# Reading a nanobody interface on a DUF6985 protein

The target is a DUF6985 domain-containing protein from Gammaproteobacteria, and the sequence used here may be just one domain of it.

Target sequence: MDVADNIIEQLEKVGNDLEGEVIFPVLGNNVLLTLGLSGTGVVEPAHKESINWLHNNIKNLFPIIEKAVFNYYISVLPDYHLGLEEYAEELMPKIHDPEQVWNHVIDPGVFIFPEEEGGETHIEFECTFDVEHGLRVIFKNGKLIKVGLE

Its site spans a helical patch around Tyr87 and Glu90, strands carrying Glu19, Glu21 and Glu124, and loops that include Asp107, Glu126 and Val131 through Gly134. The binder is a 126-residue nanobody with three binding loops, CDR1 to CDR3, numbered sequentially rather than by an antibody scheme.

Starting sequence: QVQLVESGGGLVQAGGSLRLSCAVSGRTVGILAMGWFRQAPGKEREFVATIRLIRDRTLYADSVKGRFTISRDTAKNMVFLQMNSLKIEDTALYYCAVTLVTSRSNGRPLENVDYWGQGTQVTVSS

In silico complex, binder last:
């Protein structure tokens, strides 16, 4: 049984999705995985491919993800500091080492969209500086296409 | 620093409904989750419901699933608990609770409550 099949067995139906906490290399031992289902309500081959792809590639992608998330953090810092006011240093300090970004970009989850909704894989993070929106690292066709709010 | 003021408690007949409100003020920056706990006389405080600010994800105690709904108003920094189909065993002092994002450990939301309200009494009569 491949990795995707074993992971999918652990998921539960919640609304129009399957979800559960699973292990992904690098990302952690309690990663919330959500599979968005199409109108058919069933797992697609593309869901399995994306799970296996992420599982196999996340270690090699991590330095690219880290740099992209760090660049995003620095680029949006002035705007967030306006709203954070006296809590800015606590919740979103100026950092210089990309690996420090993980002190403020935390708790990764994975959402895999069905093909009819674009077939993207989103790595979703909570952020100490943006508890309502977090941030997403978005992949399509094996390529990082966006870091941002959606 | 975070101040929580509950309202909406009262006396209601079994099968009835109530809506609790909690106004959040003071420090509102960095709130990760809000929720409700309750404490009946002679019992320990127990979890009722939580809502995480990220995508408004909710979690409910089994005893209230399908009857209670937690929600919030982002613009007004308010959290609500709509309680339907009330039972005598729902009688309790209901507390609003808040967890800050910096207090987050490896546990689930509201496992570490940073701030409590004073409570609002809900009494369900037969």
């Amino acid at each position: 049984m491949d990795v995707a099949d074993n992971i999918i067995e652990q998921l539960e139906k919640v609304g129009n999705d399957l979800e559960g906490e699973v292990i992904f290399p690098v990302l952690g031992n309690n990663v919330l995985l959500t599979l968005g289902l199409s109108g058919t309500g069933v797992v697609e081959p593309a869901h399995k491919e994306s799970i296996n792809w992420l599982h196999n590639n996340i270690k090699n992608l991590f330095p690219i993800i880290e740099k992209a998330v760090f660049n995003y953090y620095i680029s949006v810092l002035p705007d967030y500091h306006l709203g954070l006011e006296e809590y800015a240093e606590e919740l979103m300090p100026k950092i210089h080492d990309p690996e420090q970004v993980w002190n403020h970009v935390i708790d990764p989850g994975v959402f895999i969209f069905p093909e009819e909704e674009g077939g993207e894989t989103h790595i979703e993070f909570e952020c100490t500086f943006d508890v309502e929106h977090g941030l997403r690292v978005i992949f399509k066709n094996g390529k990082l296409i966006k870091v941002g709010l959606e | 620093q975070v101040q929580l003021v509950e309202s909406g408690g009262g006396l209601v007949q079994a099968g009835g409904s109530l809506r609790l409100s909690c106004a959040v003020s003071g420090r509102t920056v960095g709130i990760l989750a809000m929720g409700w706990f309750r404490q009946a006389p002679g019992k320990e405080r127990e979890f009722v419901a939580t809502i995480r600010l990220i995508r408004d994800r909710t979690l409910y105690a089994d005893s209230v699933k399908g009857r209670f709904t937690i929600s919030r108003d982002t613009a007004k920094n308010m959290v609500f608990l709509q309680m339907n189909s009330l039972k005598i065993e729902d009688t309790a002092l209901y507390y609003c609770a808040v967890t800050l994002v910096t207090s987050r450990s490896n546990g689930r939301p509201l496992e570490n409550v940073d701030y409590w309200g004073q409570g609002t009494q809900v009494t369900v009569s037969s």

Every structure and binding change here is computed, not measured. Each design is built on and compared with the best so far, called the working design, which at first is the starting sequence.

## The three binding loops

Binder Gly30 grazes target Leu91 and Val131, Arg52 forms a salt bridge with target Glu126, and Arg57 pairs with target Glu19 while resting against target Leu32. Does Gly30→Met/Arg52→Tyr/Arg57→Met improve complementarity at the interface?

Result: No, predicted binding worsens greatly. No reliable pose emerges. Losing the salt bridges may contribute, but these substitutions cannot be separated here.

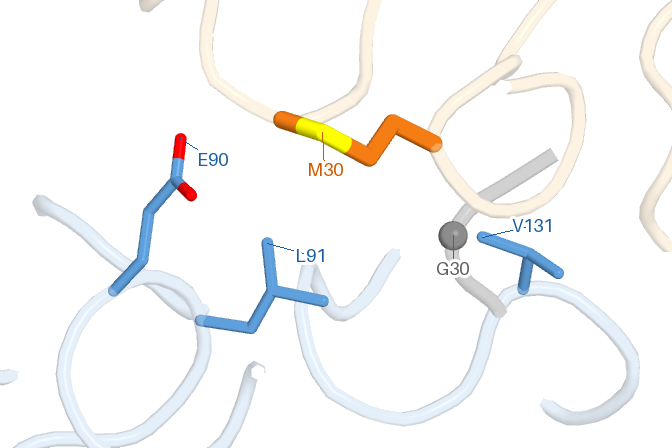
Gly30→Met near target Glu90, Leu91 and Val131, with the old side chain gray, the new one orange and target residues blue. The close-ups each come from a single predicted structure, whose polar contacts are dashed; the text follows the consensus of the predictions, so the two can differ.

Consider Gly30 alone, lightly touching target Leu91 and Val131. Does Gly30→Pro impair binding?

Result: Yes, predicted binding is severely impaired. The binder cannot be placed with confidence. Proline restricts the backbone and may forbid a CDR1 shape that glycine allows.

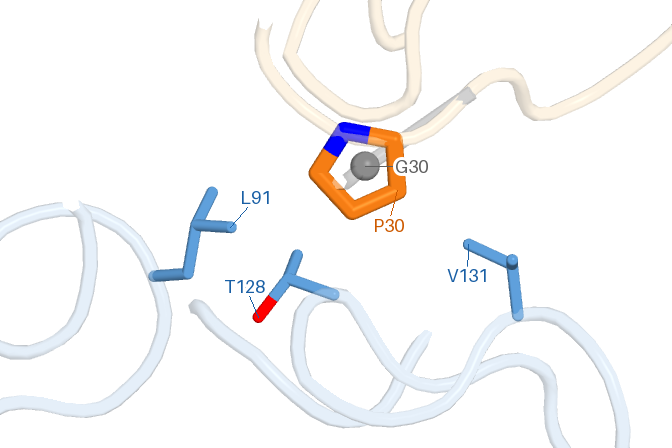
Gly30→Pro near target Leu91, Thr128 and Val131.

In CDR1, Val29 rests on target Tyr87; in CDR2, Leu53 meets target Val131 and Glu132; in CDR3, Arg104 lies against target Asp107 in a salt bridge. Is binding lost with Val29→Leu/Leu53→Phe/Arg104→Asn?

Result: Yes, modelled binding declines. The pose is uncertain, and either added bulk or lost charge could be responsible.

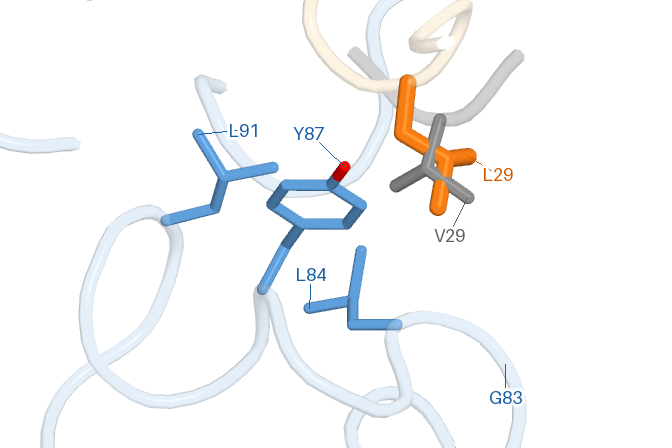
Val29→Leu near target Gly83, Leu84, Tyr87 and Leu91.

Binder Ile31 brushes target Val131, while Arg57 and Arg104 pair with target Glu19 and Asp107. Does Ile31→Trp/Arg57→Ser/Arg104→Leu improve the fit?

Result: No, computed binding is much worse. There is no dependable pose to inspect. Removing positive charges beside an acidic surface is a plausible cause, as is the bulky tryptophan.

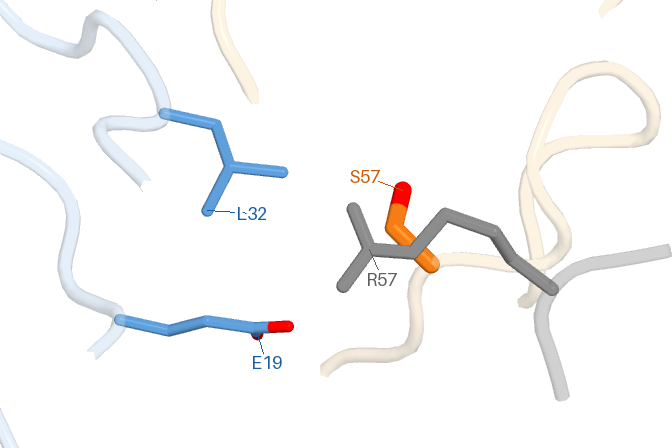
Arg57→Ser near target Glu19 and Leu32.

## CDR2 against the target's strands and loop

Binder Arg57 offers a charged tip to target Glu19 and also leans on target Leu32. Does Arg57→Ile impair binding?

Result: Yes, binding is predicted to weaken. Isoleucine keeps no consistent contact with the target, suggesting that a shorter, branched side chain fills neither role.

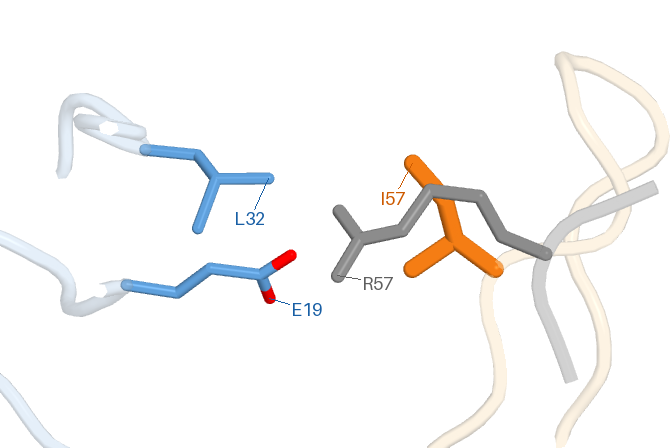
Arg57→Ile near target Glu19 and Leu32.

Binder Arg55 forms a salt bridge with target Glu124 but sits close to the like charge of target Arg136. Is binding lost with Arg55→Ser?

Result: Yes, predicted binding falls steeply. No trustworthy pose remains. The attraction to the glutamate apparently outweighs any repulsion from the nearby arginine.

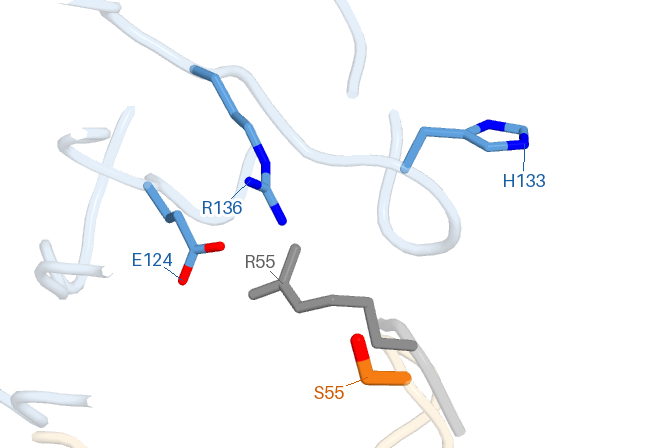
Arg55→Ser near target Glu124, His133 and Arg136.

Binder Leu53 lies against target Val131 and Glu132. Does Leu53→Glu improve complementarity?

Result: No, modelled binding worsens. The placement is unresolved, but a carboxylate probably makes a poor neighbor for both a nonpolar valine and another glutamate.

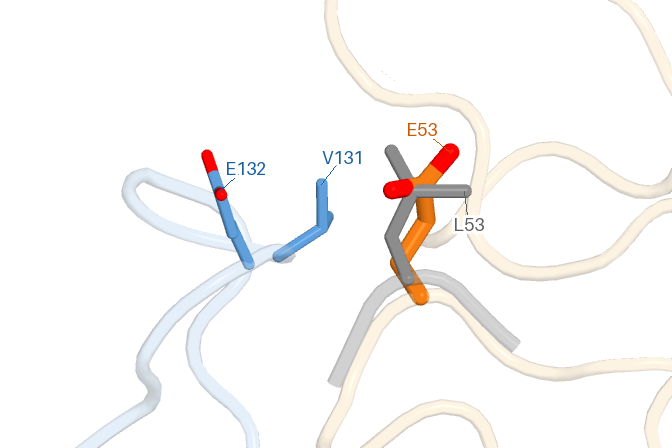
Leu53→Glu near target Val131 and Glu132.

Return to binder Arg57, with its target partners Glu19 and Leu32. Does Arg57→Met impair binding?

Result: Yes, computed binding is impaired. The pose is unreliable. Methionine is long and flexible but neutral, which points to the missing charge as the likely cost.

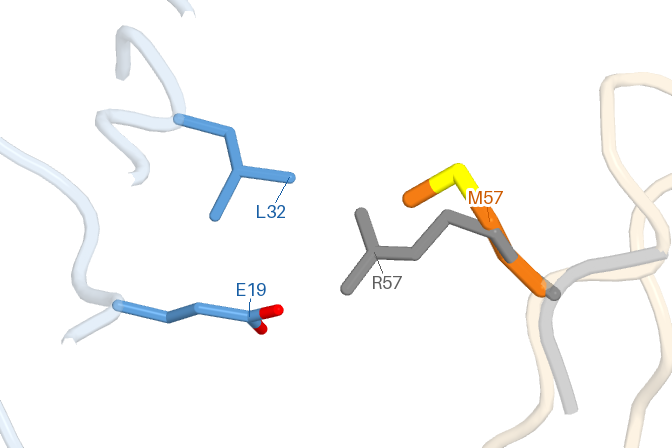
Arg57→Met near target Glu19 and Leu32.

Binder Ile54 presses on target Glu126, and its backbone hydrogen-bonds to that of target Val131. Is binding lost with Ile54→Gln?

Result: No, predicted binding is roughly preserved, and the working design keeps isoleucine. Glutamine only skims target Phe125, Glu126 and Val131 through Gly134. These lighter contacts do not explain why so little changes.

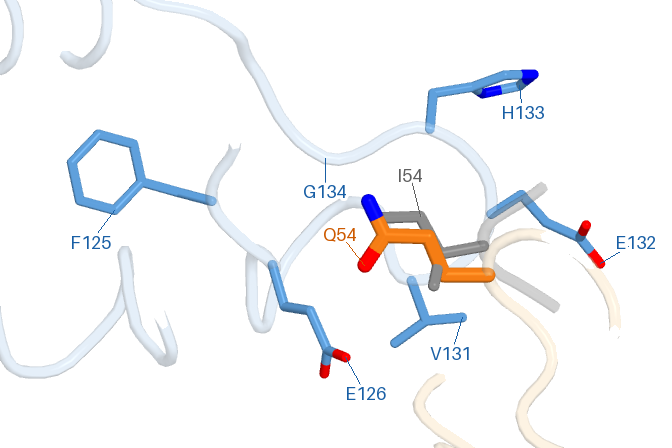
Ile54→Gln near target Phe125, Glu126 and Val131 through Gly134.

Binder Arg52 makes a salt bridge to target Glu126. Does Arg52→Pro improve the interface?

Result: No, binding is expected to be far worse. The model finds no convincing arrangement. Proline removes the charge and may also distort CDR2, and either could matter.

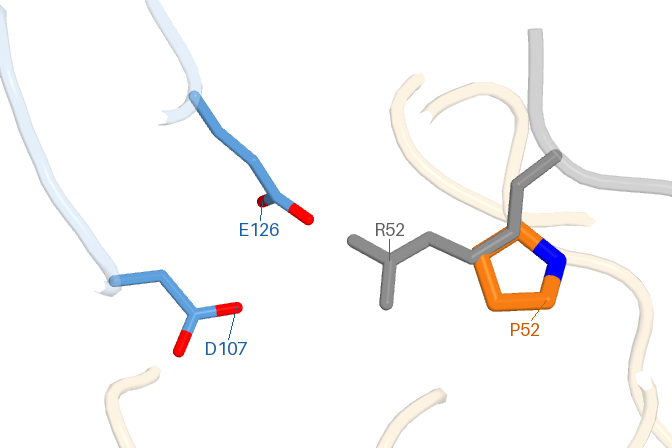
Arg52→Pro near target Asp107 and Glu126.

Look again at binder Leu53, set against target Val131 and Glu132. Does Leu53→Ile impair binding?

Result: No; modelled binding is left essentially intact, and the working design stays as it is. Isoleucine meets the same residues, so the branching seems to matter little here.

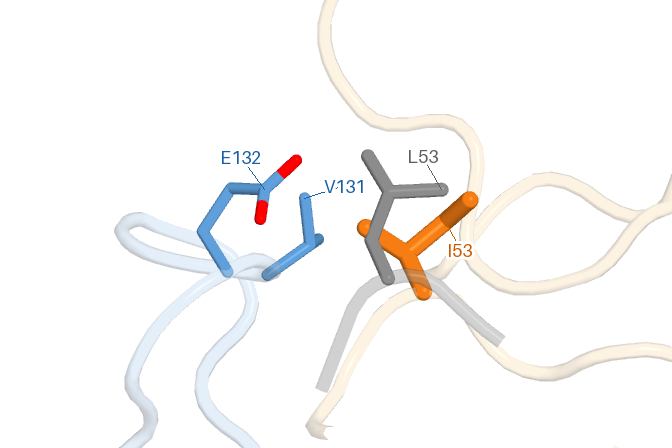
Leu53→Ile near target Val131 and Glu132.

## Around target Glu21, Glu90 and Glu19

In CDR3, Arg108 forms a salt bridge with target Glu21. Is binding lost with Arg108→Pro?

Result: No, computed binding is about the same, though the substitution is not carried forward. Proline has no persistent target contact. This salt bridge appears dispensable, a reminder that seeing a contact does not tell us its worth.

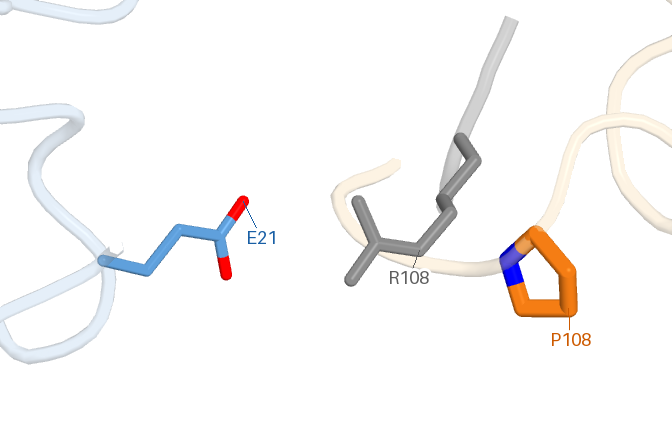
Arg108→Pro near target Glu21.

In CDR1, Arg27 lies on target Tyr87 and pairs with target Glu90. In CDR3, Thr102 grazes target Glu90 and Leu91, and Arg108 reaches target Glu21. Does Arg27→Phe/Thr102→Asp/Arg108→Gln improve complementarity?

Result: No, predicted binding worsens sharply. No pose is well supported. Since position 108 tolerates proline, suspicion falls on removing a positive charge and adding a negative one near target Glu90, though neither is tested alone.

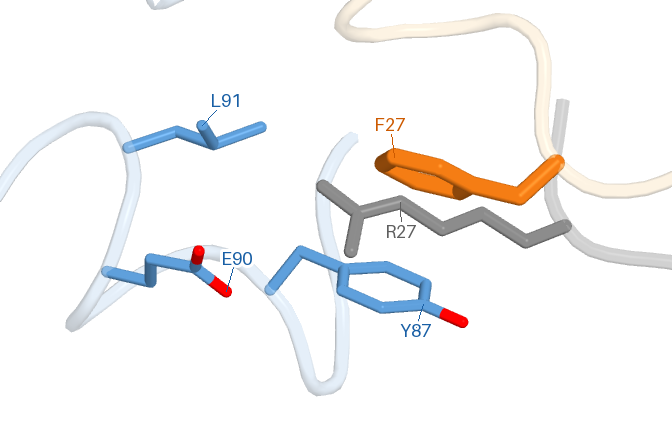
Arg27→Phe near target Tyr87, Glu90 and Leu91.

Binder Arg57 still bridges to target Glu19 beside target Leu32. Does Arg57→Asp impair binding?

Result: Yes, modelled binding is heavily impaired. The pose is again uncertain. The loss exceeds that with isoleucine or methionine alone, consistent with an attraction turning into repulsion.

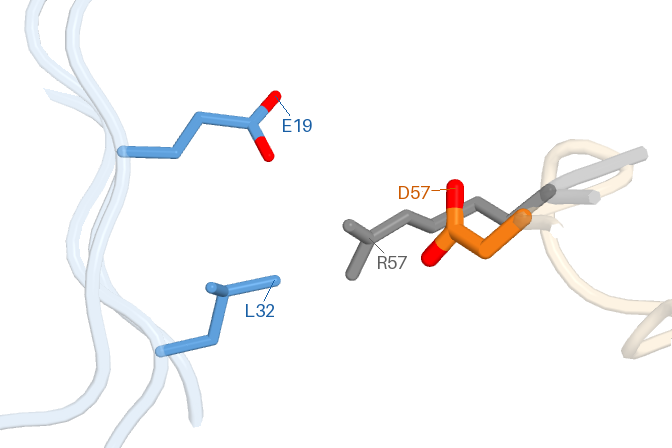
Arg57→Asp near target Glu19 and Leu32.

## Around target Glu126 and Asp107

Recall that binder Ile54 rests on target Glu126 and shares a backbone hydrogen bond with target Val131. Is binding lost with Ile54→Leu?

Result: No, binding is predicted to improve, and this becomes the working design. Leucine keeps both interactions and also settles against target Glu124 and His133. Moving the branch farther from the backbone probably suits this surface better.

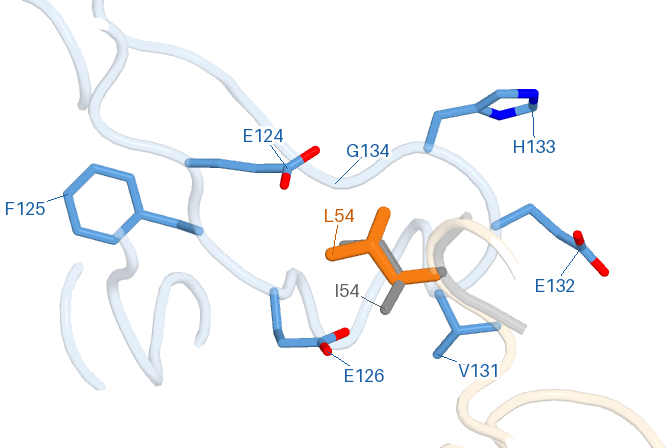
Ile54→Leu near target Glu124 through Glu126 and Val131 through Gly134.

The binder's own Leu32, in CDR1, sits against target Glu126. Does Leu32→Arg improve complementarity?

Result: Yes, computed binding improves, and the working design now carries Arg32 with Leu54. Arginine still leans on target Glu126 and forms salt bridges with both it and target Asp107. The likely benefit is charge pairing added without giving up packing.

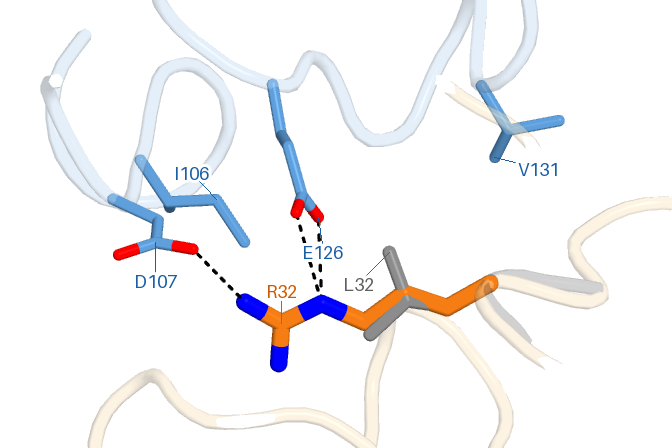
Leu32→Arg near target Ile106, Asp107, Glu126 and Val131.

Binder Leu53 now rests on target Val131. Leu54 contacts target Glu124, Glu126 and His133 while keeping its backbone bond, and Gly107 in CDR3 brushes target Asp107. Does Leu53→Phe/Leu54→Phe/Gly107→Ser impair binding?

Result: No, it improves predicted binding, and all three substitutions enter the working design. Phe54 lies against target Phe125, Glu126, His133 and Gly134 and retains the hydrogen bond to target Val131. Phe53 only grazes target Val131 and Glu132, as Ser107 does target Asp107. The ring at 54 is a tempting explanation, but no design isolates it, so the gain belongs to the set.

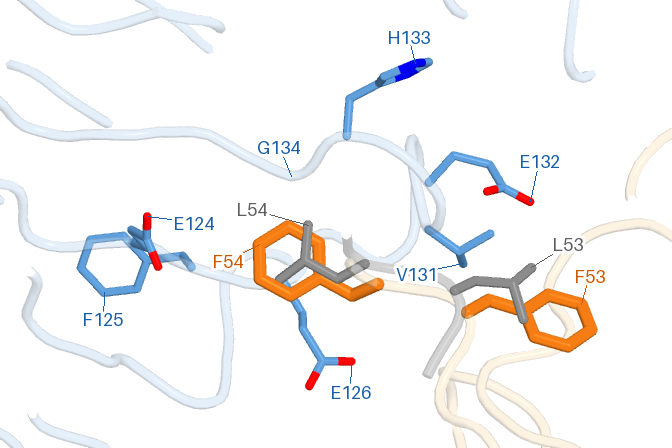
Leu54→Phe and Leu53→Phe near target Glu124 through Glu126 and Val131 through Gly134.

Binder Ser107 makes only glancing contact with target Asp107. Is binding lost with Ser107→Thr?

Result: No, modelled binding is about level, and serine stays. Threonine holds no stable target contact, suggesting that this side chain contributes little directly.

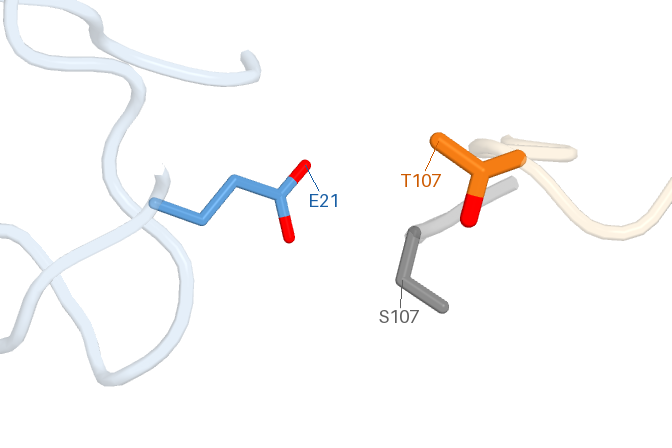
Ser107→Thr with target Glu21, the old binder overlaid on the new pose.

## The whole interface

The best design overall carries Leu32→Arg/Leu53→Phe/Ile54→Phe/Gly107→Ser. It is predicted to bind far better than the start, and its interface is modelled with confidence.

Final sequence: QVQLVESGGGLVQAGGSLRLSCAVSGRTVGIRAMGWFRQAPGKEREFVATIRFFRDRTLYADSVKGRFTISRDTAKNMVFLQMNSLKIEDTALYYCAVTLVTSRSNSRPLENVDYWGQGTQVTVSS

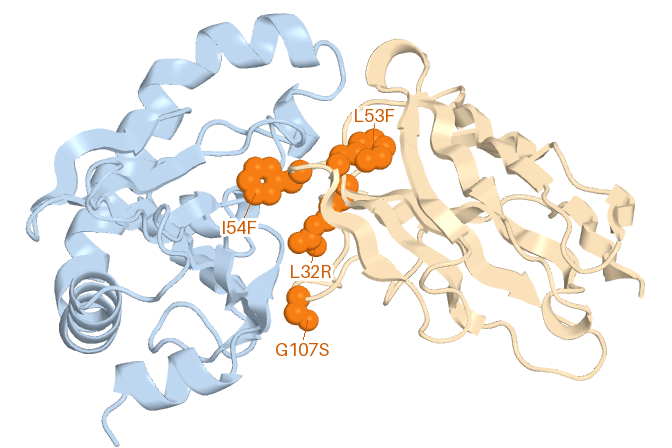
The final complex, with the target pale blue, the binder pale orange and side chains that differ from the start as orange spheres.

What does this target want? The predictions favor arginines placed against its acidic residues: binder Arg32 and Arg52 at target Asp107 and Glu126, Arg55 at target Glu124, and Arg57 at target Glu19. Binder Arg108 appears optional, and Arg104 is no longer among the main contacts.

They also favor a hydrophobic side chain at binder position 54, leucine or, in the combination tested, phenylalanine, with its backbone bonded to target Val131. Position 53 accepts nonpolar residues, although phenylalanine there appears in both a better and a worse combination.

Other contacts complete the modelled interface without being tested singly: binder Arg27 and Val29 on target Tyr87, Arg27 with target Glu90, framework Arg72 with target Glu132, and Val101 on target Thr128 and Val131.

The predictions argue against acidic side chains at binder positions 53 and 57, proline at 30 or 52, and giving up the CDR2 arginines.